# Mutating a minibinder against a Ty1/copia-type protein of Austropuccinia psidii

The target, a reverse transcriptase Ty1/copia-type domain-containing protein from Austropuccinia psidii MF-1, or possibly one domain of it: MLGVKITHDKNFISLDQQHFIESLLKLYGMGKCKPVSTPLPPQAHMGPASEDELARFKELKISYRSAIGSINYLSTASRPDLSYAVSSLSQFLENPGINHWNNFLHVLKYLNGSQDVGLV

The starting binder, 72 residues long: NEEEEFLEKLEEAFEEAVEMLENGEDPDEALEEFIEAFIEAMQKVRNDKELRRKATELFSEHVDIIKEIMNQ

In silico complex, binder last:
């Protein structure tokens, strides 16, 4: 046991959330990504996708809705620091582009880099 | 018992998503079903730390299966 504050505080990562995050990283191919320190990049491109960005994302054949749903669950369960990113990305559930997808992947990099922070 | 029945029903939902992928159905729909089943289950047991842990392990095991299928 880690002896850490596994408590009801929303800012601490529980062990079951840690396993879920690791599973998401595997699912989206981010198991060995370079971690980042913010949920979204500075000046993230979060506007409506261009025609090119829509087409590039459709070629991936990935469910944007399920990806956003997974981080939305985390934001409500244990990671309120994700709330802005989730809210922003959720605006594009009908018309996601590769720019929105890349911002989702940035959230995963952030989760990878912040799993240890909750252990303090 | 009640705990075993919950986990059995959750596993059945996960296996249904796996079966969708194995049958060549739309991966988007299969992944959506898989993740929604997990989220719904976690909301039902939000006050039961041990069941949340076990459900998360079951989810993780099926992520490994799904990754293997999708890499084919």
């Amino acid at each position: 046991m880690l002896g850490v504050k596994i408590t009801h505080d929303k800012n601490f990562i529980s062990l079951d959330q840690q396993h879920f995050i690791e599973s998401l990283l595997k699912l989206y191919g981010m198991g060995k990504c370079k971690p980042v320190s913010t949920p979204l990049p500075p000046q993230a491109h979060m506007g409506p996708a261009s025609e090119d960005e829509l087409a590039r994302f459709k070629e991936l054949k990935i469910s944007y809705r399920s990806a956003i749903g997974s981080i939305n669950y985390l934001s409500t369960a244990s990671r309120p620091d994700l709330s802005y990113a989730v809210s922003s990305l959720s605006q594009f559930l009908e018309n996601p582009g590769i720019n929105h997808w890349n911002n989702f992947l940035h959230v995963l990099k952030y989760l990878n880099g912040s799993q240890d922070v909750g252990l303090v | 018992n009640e705990e075993e029945e919950f986990l059995e029903k959750l596993e059945e939902a996960f296996e249904e998503a796996v079966e969708m992928l194995e049958n060549g159905e739309d991966p988007d729909e299969a992944l959506e079903e898989f993740i929604e089943a997990f989220i719904e289950a976690m909301q039902k047991v939000r006050n039961d730390k041990e069941l949340r842990r076990k459900a998360t392990e079951l989810f993780s095991e099926h992520v490994d299966i799904i990754k293997e299928i999708m890499n084919q």

The site was mostly helical. The binder's second helix lay against the target's Ile62, Ser63, Ser66, Ser70 and Tyr73, and also reached Phe20. Its third helix ran along the target's Asp16, His19, Phe20, Ser23, Lys26 and Leu27. All structures and binding changes here were computed, and none was measured. Each mutant was built on, and compared with, the best design so far, called the working design.

## 1. Aspartate in place of Phe38

Phe38, in the binder's second helix, packed against the target's Phe20. With aspartate there, the binder's predicted hold on the target loosened. The mutant could not be placed reliably, but a short, charged side chain was probably a poor partner for a nonpolar ring.

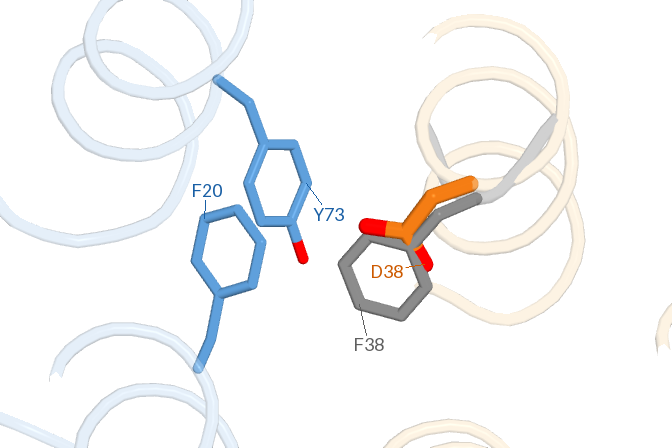
Aspartate in place of Phe38, overlaid on the earlier design's pose, with the old side chain gray, the new one orange and the target's Phe20 and Tyr73 blue. Each close-up shows one of several predicted models, with close polar atoms joined by dashes; the text follows the consensus of the predictions, so the two can differ.

## 2. Lysine in place of Arg52

Arg52, in the binder's third helix, formed a salt bridge with the target's Asp16. The lysine substitution was predicted to be roughly neutral for affinity, and Arg52 stayed. Keeping the positive charge may have sufficed, though the pose was too uncertain to show whether the bridge survived.

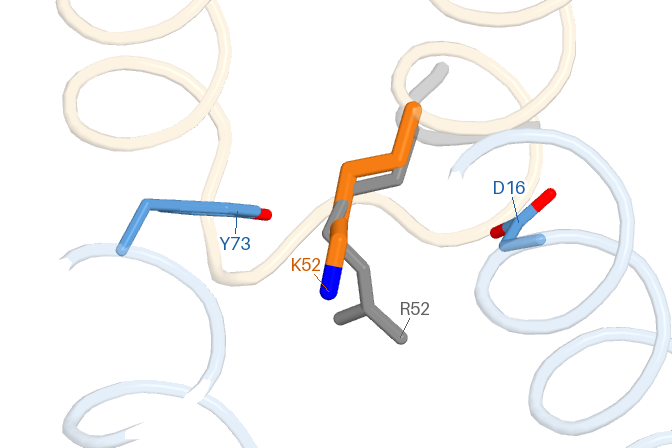
Lysine in place of Arg52, with the target's Asp16 and Tyr73.

## 3. Glutamine in place of Ile35

The binder's Ile35, in the second helix, rested on the target's Ser66 and Ser70. Given glutamine, the model expected diminished binding. No dependable pose emerged. Small serines can leave room for close packing against a helix, which may have suited a compact hydrophobic residue better than a flexible amide.

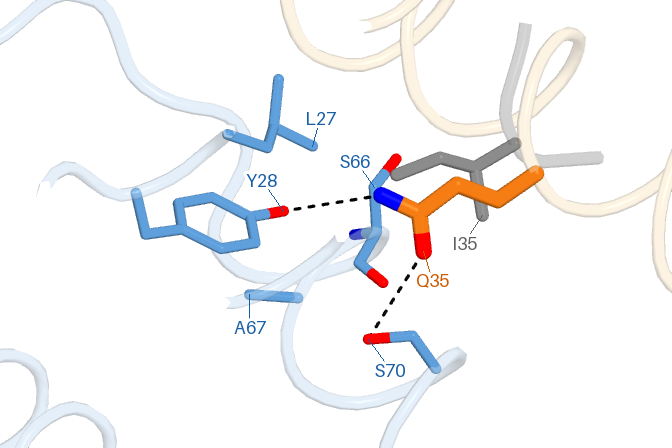
Glutamine in place of Ile35, with the target's Leu27, Tyr28, Ser66, Ala67 and Ser70.

## 4. Asparagine in place of Phe59

Phe59, in the binder's third helix, lay against the target's Phe20 and Ser23. Asparagine gave a compromised predicted affinity. The mutant's position on the target was uncertain, but a small polar group would presumably have covered much less of Phe20 than the ring did.

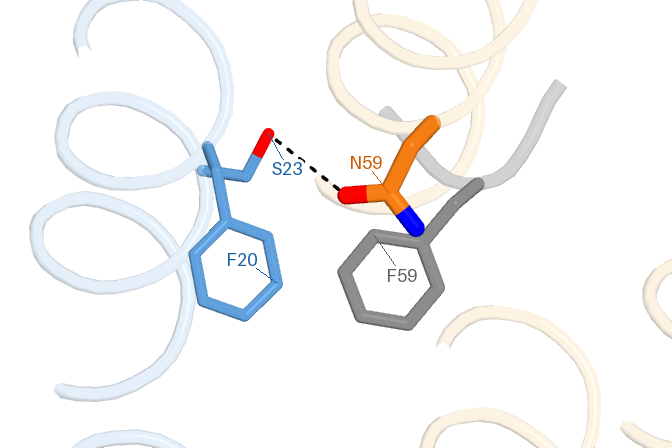
Asparagine in place of Phe59, with the target's Phe20 and Ser23.

## 5. Glutamate in place of Asp28

Asp28, early in the binder's second helix, touched the target's Ile62 and Ser63 and hydrogen-bonded to the backbone of Ile62. The glutamate mutant was predicted to bind far more tightly, and it became the working design.

Glu28 still packed on both loop residues but lacked the hydrogen bond, so the contacts did not explain the gain. Perhaps the extra methylene let the acid sit more comfortably near the target's Lys61, although no salt bridge appeared.

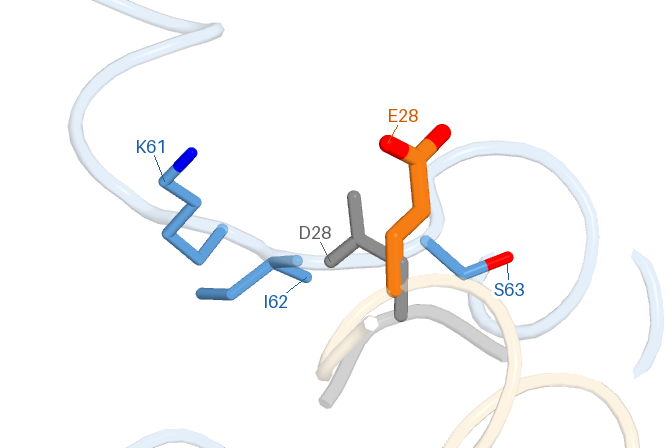
Glutamate in place of Asp28, with the target's Lys61, Ile62 and Ser63.

## 6. Aspartate in place of Glu32

One helical turn along, the binder's Glu32 leaned on the target's Ser66. With aspartate, the modelled hold was essentially unchanged, and Glu32 was kept.

Asp32 hydrogen-bonded to the target's Ser63 and to the backbone of Ser66, while the binder's Glu57 picked up the target's His19. Either acid seemed to suit this polar patch, and the added hydrogen bonds brought no clear benefit.

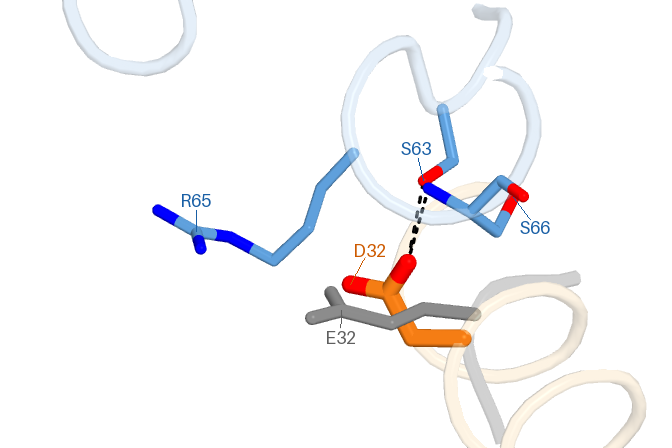
Aspartate in place of Glu32, with the target's Ser63, Arg65 and Ser66.

## 7. Isoleucine in place of Lys67

Lys67, late in the binder's third helix, lay across the target's Lys26 and Leu27. The isoleucine substitution sharply reduced predicted affinity.

Ile67 touched the same residues, but the binder's Val63 lost contact with the target's Lys26. Lysine offers a long, flexible chain with a tip that is easily solvated, and a stiff, branched replacement may have disturbed this end of the interface.

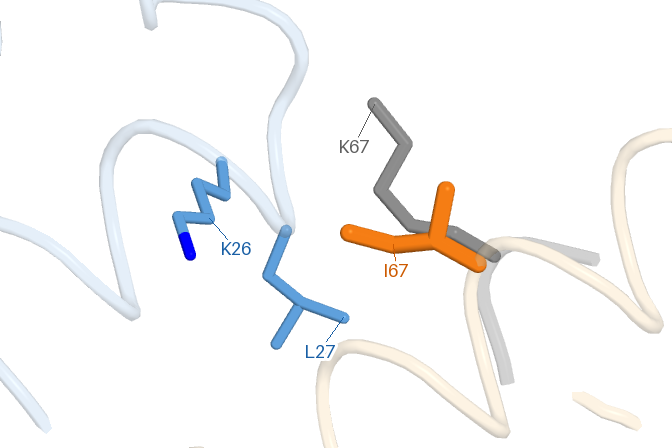
Isoleucine in place of Lys67, with the target's Lys26 and Leu27.

## 8. Isoleucine in place of Asn47

Asn47, in the loop between the binder's second and third helices, only grazed the target's Lys5. Given isoleucine, the model expected greatly diminished binding and could not settle on a pose. So slight a contact did not account for the loss. Asparagine often adopts turn conformations that isoleucine resists, so the binder's own loop may have suffered.

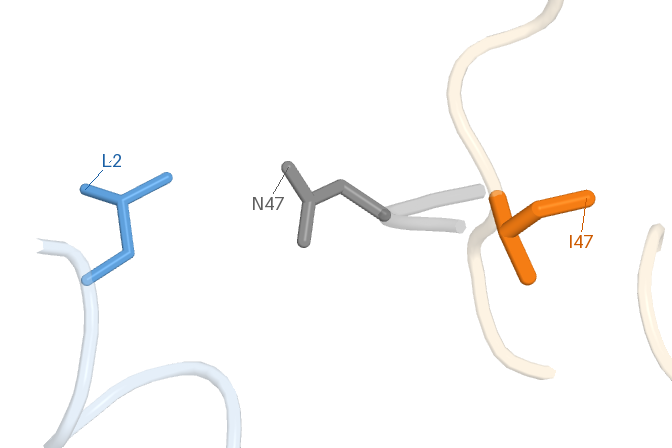
Isoleucine in place of Asn47, overlaid on the earlier design's pose, with the target's Leu2.

## 9. Leucine in place of Glu28

The binder's Glu28 packed against the target's Ile62 and Ser63. Leucine gave a severely compromised predicted affinity, with no trustworthy pose. Taken with the aspartate result, this suggested that the position wanted both the reach of glutamate and its charged or polar tip.

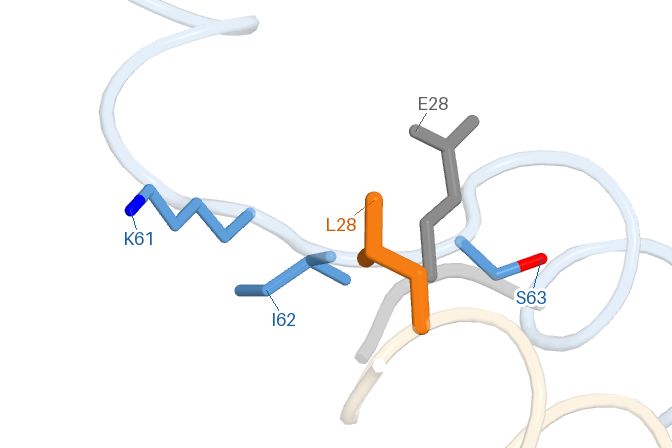
Leucine in place of Glu28, with the target's Lys61, Ile62 and Ser63.

## 10. Alanine in place of Phe59

The binder's Phe59 still sat on the target's Phe20 and Ser23. The alanine mutant was predicted to bind far more weakly than the working design, and its placement was unresolved. Since a small nonpolar residue had now lost out, as had a small polar one, the bulk of the ring probably mattered.

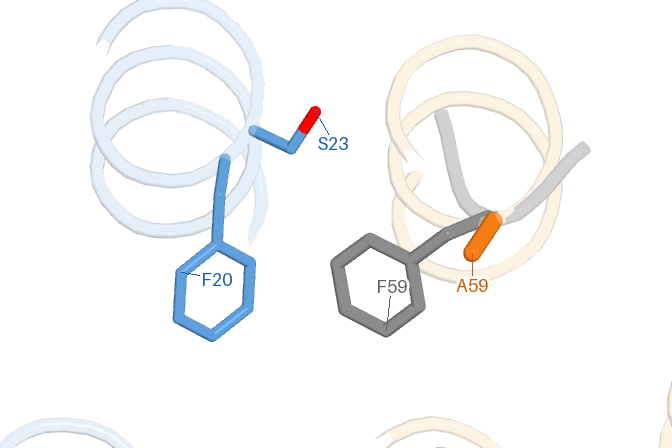
Alanine in place of Phe59, overlaid on the earlier design's pose, with the target's Phe20 and Ser23.

## 11. Glutamine in place of Ile35, alongside Glu28

In the working design, the binder's Ile35 packed on the target's Ser66. With glutamine in this background, the computed hold loosened greatly. Again there was no reliable pose, and the repeat strengthened the inference that this position needed hydrophobic packing despite its polar neighbor.

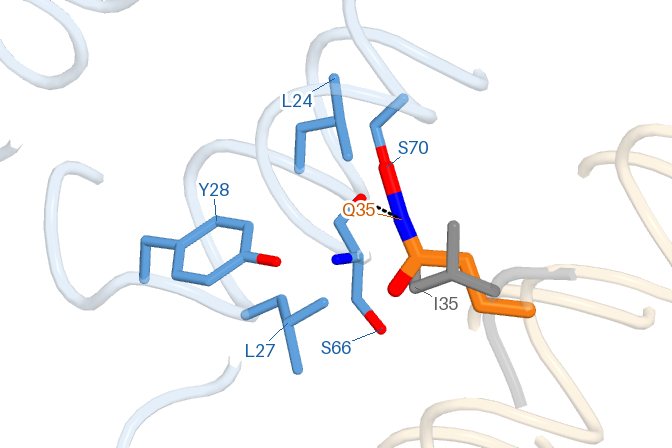
Glutamine in place of Ile35, with the target's Leu24, Leu27, Tyr28, Ser66 and Ser70.

## 12. Arginine in place of Glu32

The binder's Glu32 was in contact with the target's Ser66. The arginine substitution markedly reduced predicted affinity.

Arg32 still packed on Ser66, so no lost contact explained the result. Reversing the charge near the target's Arg65 was a plausible cause, consistent with the tolerance for aspartate.

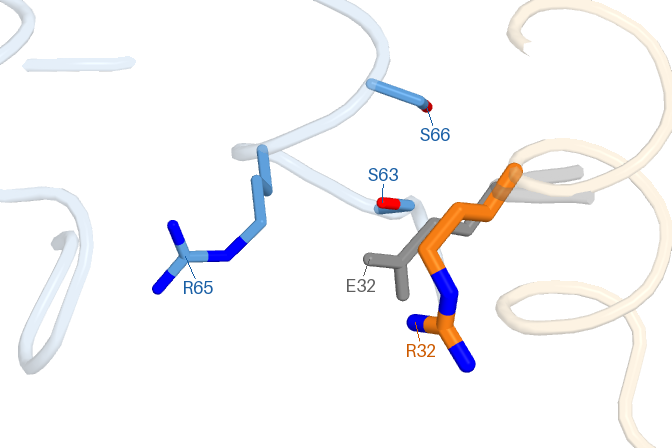
Arginine in place of Glu32, with the target's Ser63, Arg65 and Ser66.

## 13. Aspartate in place of Glu50

Glu50, at the start of the binder's third helix, had no persistent contact with the target. Given aspartate, the model expected largely unaltered binding, and the mutation was not carried forward. Asp50 likewise stayed clear of the target, which probably left little for a shorter acid to change.

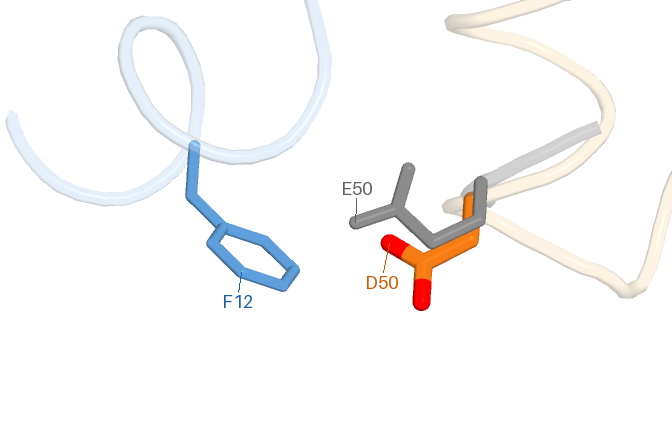
Aspartate in place of Glu50, with the target's Phe12.

## 14. Tryptophan in place of Phe38

The binder's Phe38 met the target's Phe20. Tryptophan gave a badly compromised predicted affinity.

Trp38 still reached Phe20, but the binder's Lys49 came away from the target's Phe12, and its Val63 from the target's Lys26. Those losses lay far apart, suggesting that the larger, rigid ring had propped the binder away from the surface.

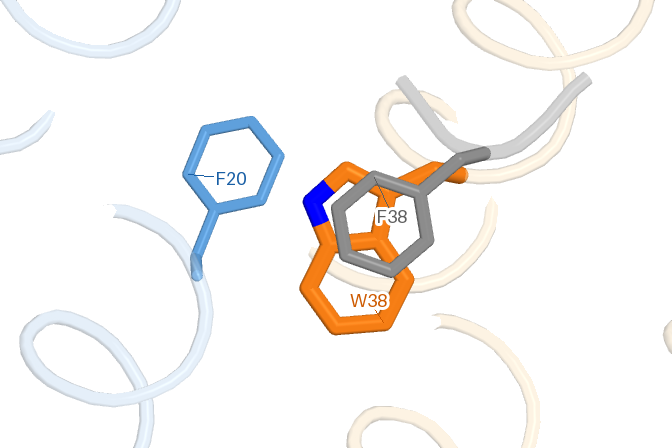
Tryptophan in place of Phe38, with the target's Phe20.

## 15. Methionine in place of Phe38

This mutation replaced the same binder ring that packed on the target's Phe20. The methionine mutant was predicted to bind far more tightly, and it became the working design.

Met38 kept the contact with Phe20. Around it, the binder's Ile35, Ile39 and Phe59 gained packing on the target's Leu27, Ser70 and Leu24, respectively. A slim, flexible side chain probably let both helices settle closer while providing the nonpolar surface that aspartate lacked.

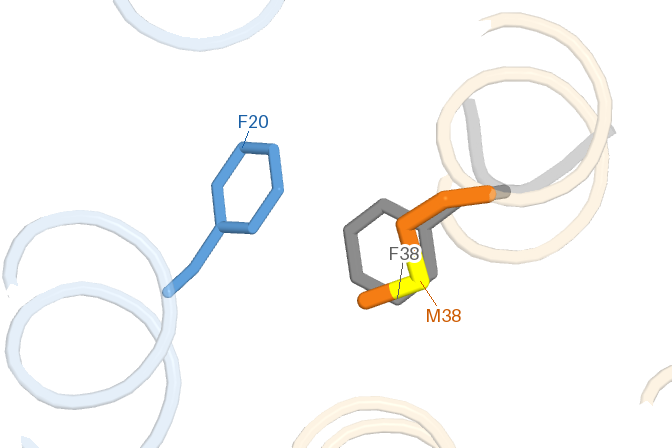
Methionine in place of Phe38, with the target's Phe20.

## 16. Isoleucine in place of Glu32

The binder's Glu32 now touched both Ser63 and Ser66 of the target. With isoleucine, the predicted hold loosened drastically.

Ile32 touched only Ser63, and the binder's Ser60 lost its packing on the target's His19. As with arginine, removing the carboxylate from a patch of serines near the target's Arg65 was the likely problem.

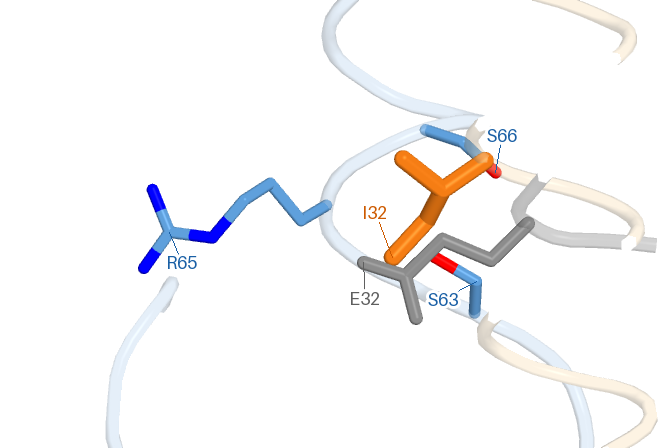
Isoleucine in place of Glu32, with the target's Ser63, Arg65 and Ser66.

## 17. Valine in place of Ile39

Ile39, in the binder's second helix, covered the target's Gly69, Ser70 and Tyr73. The valine substitution was about neutral for predicted affinity, and Ile39 was retained.

Val39 no longer reached Gly69 but kept Ser70 and Tyr73. A slightly smaller branched side chain apparently preserved the packing that mattered.

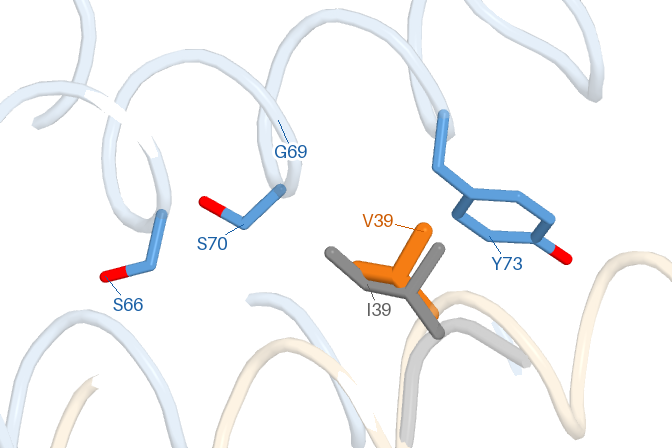
Valine in place of Ile39, with the target's Ser66, Gly69, Ser70 and Tyr73.

## The final design and what this target wants

The best design carried glutamate in place of Asp28 and methionine in place of Phe38. It was predicted to bind far better than the starting binder, with a confidently modelled interface.

Final sequence: NEEEEFLEKLEEAFEEAVEMLENGEDPEEALEEFIEAMIEAMQKVRNDKELRRKATELFSEHVDIIKEIMNQ

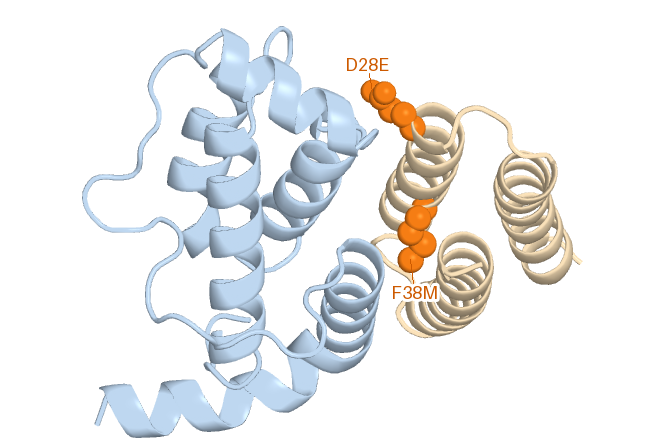
The final complex, with the target pale blue, the binder pale orange and the side chains that differ from the start as orange spheres.

At the center, the predictions favored well-fitted nonpolar packing around the target's Phe20: flexible methionine at binder position 38 and a full phenylalanine ring at 59. They also favored isoleucine at 35, against the target's Leu27 and Ser66, and accepted isoleucine or valine at 39, against Ser70 and Tyr73.

Toward the edges, they favored charged residues: glutamate at binder position 28 beside the target's Ile62 and Ser63, either acid at 32 by Ser63 and Ser66, and lysine at 67 over Lys26 and Leu27. The binder's Arg52 paired with the target's Asp16, and lysine was tentatively tolerated there. Its Asp64 formed a salt bridge with the target's Lys26 but was never varied.

The binder changes to avoid, by these predictions, were aspartate or the bulky tryptophan at 38, small residues at 59, glutamine at 35, arginine at 32, and branched hydrophobic residues at 28, 32, 67 or loop position 47.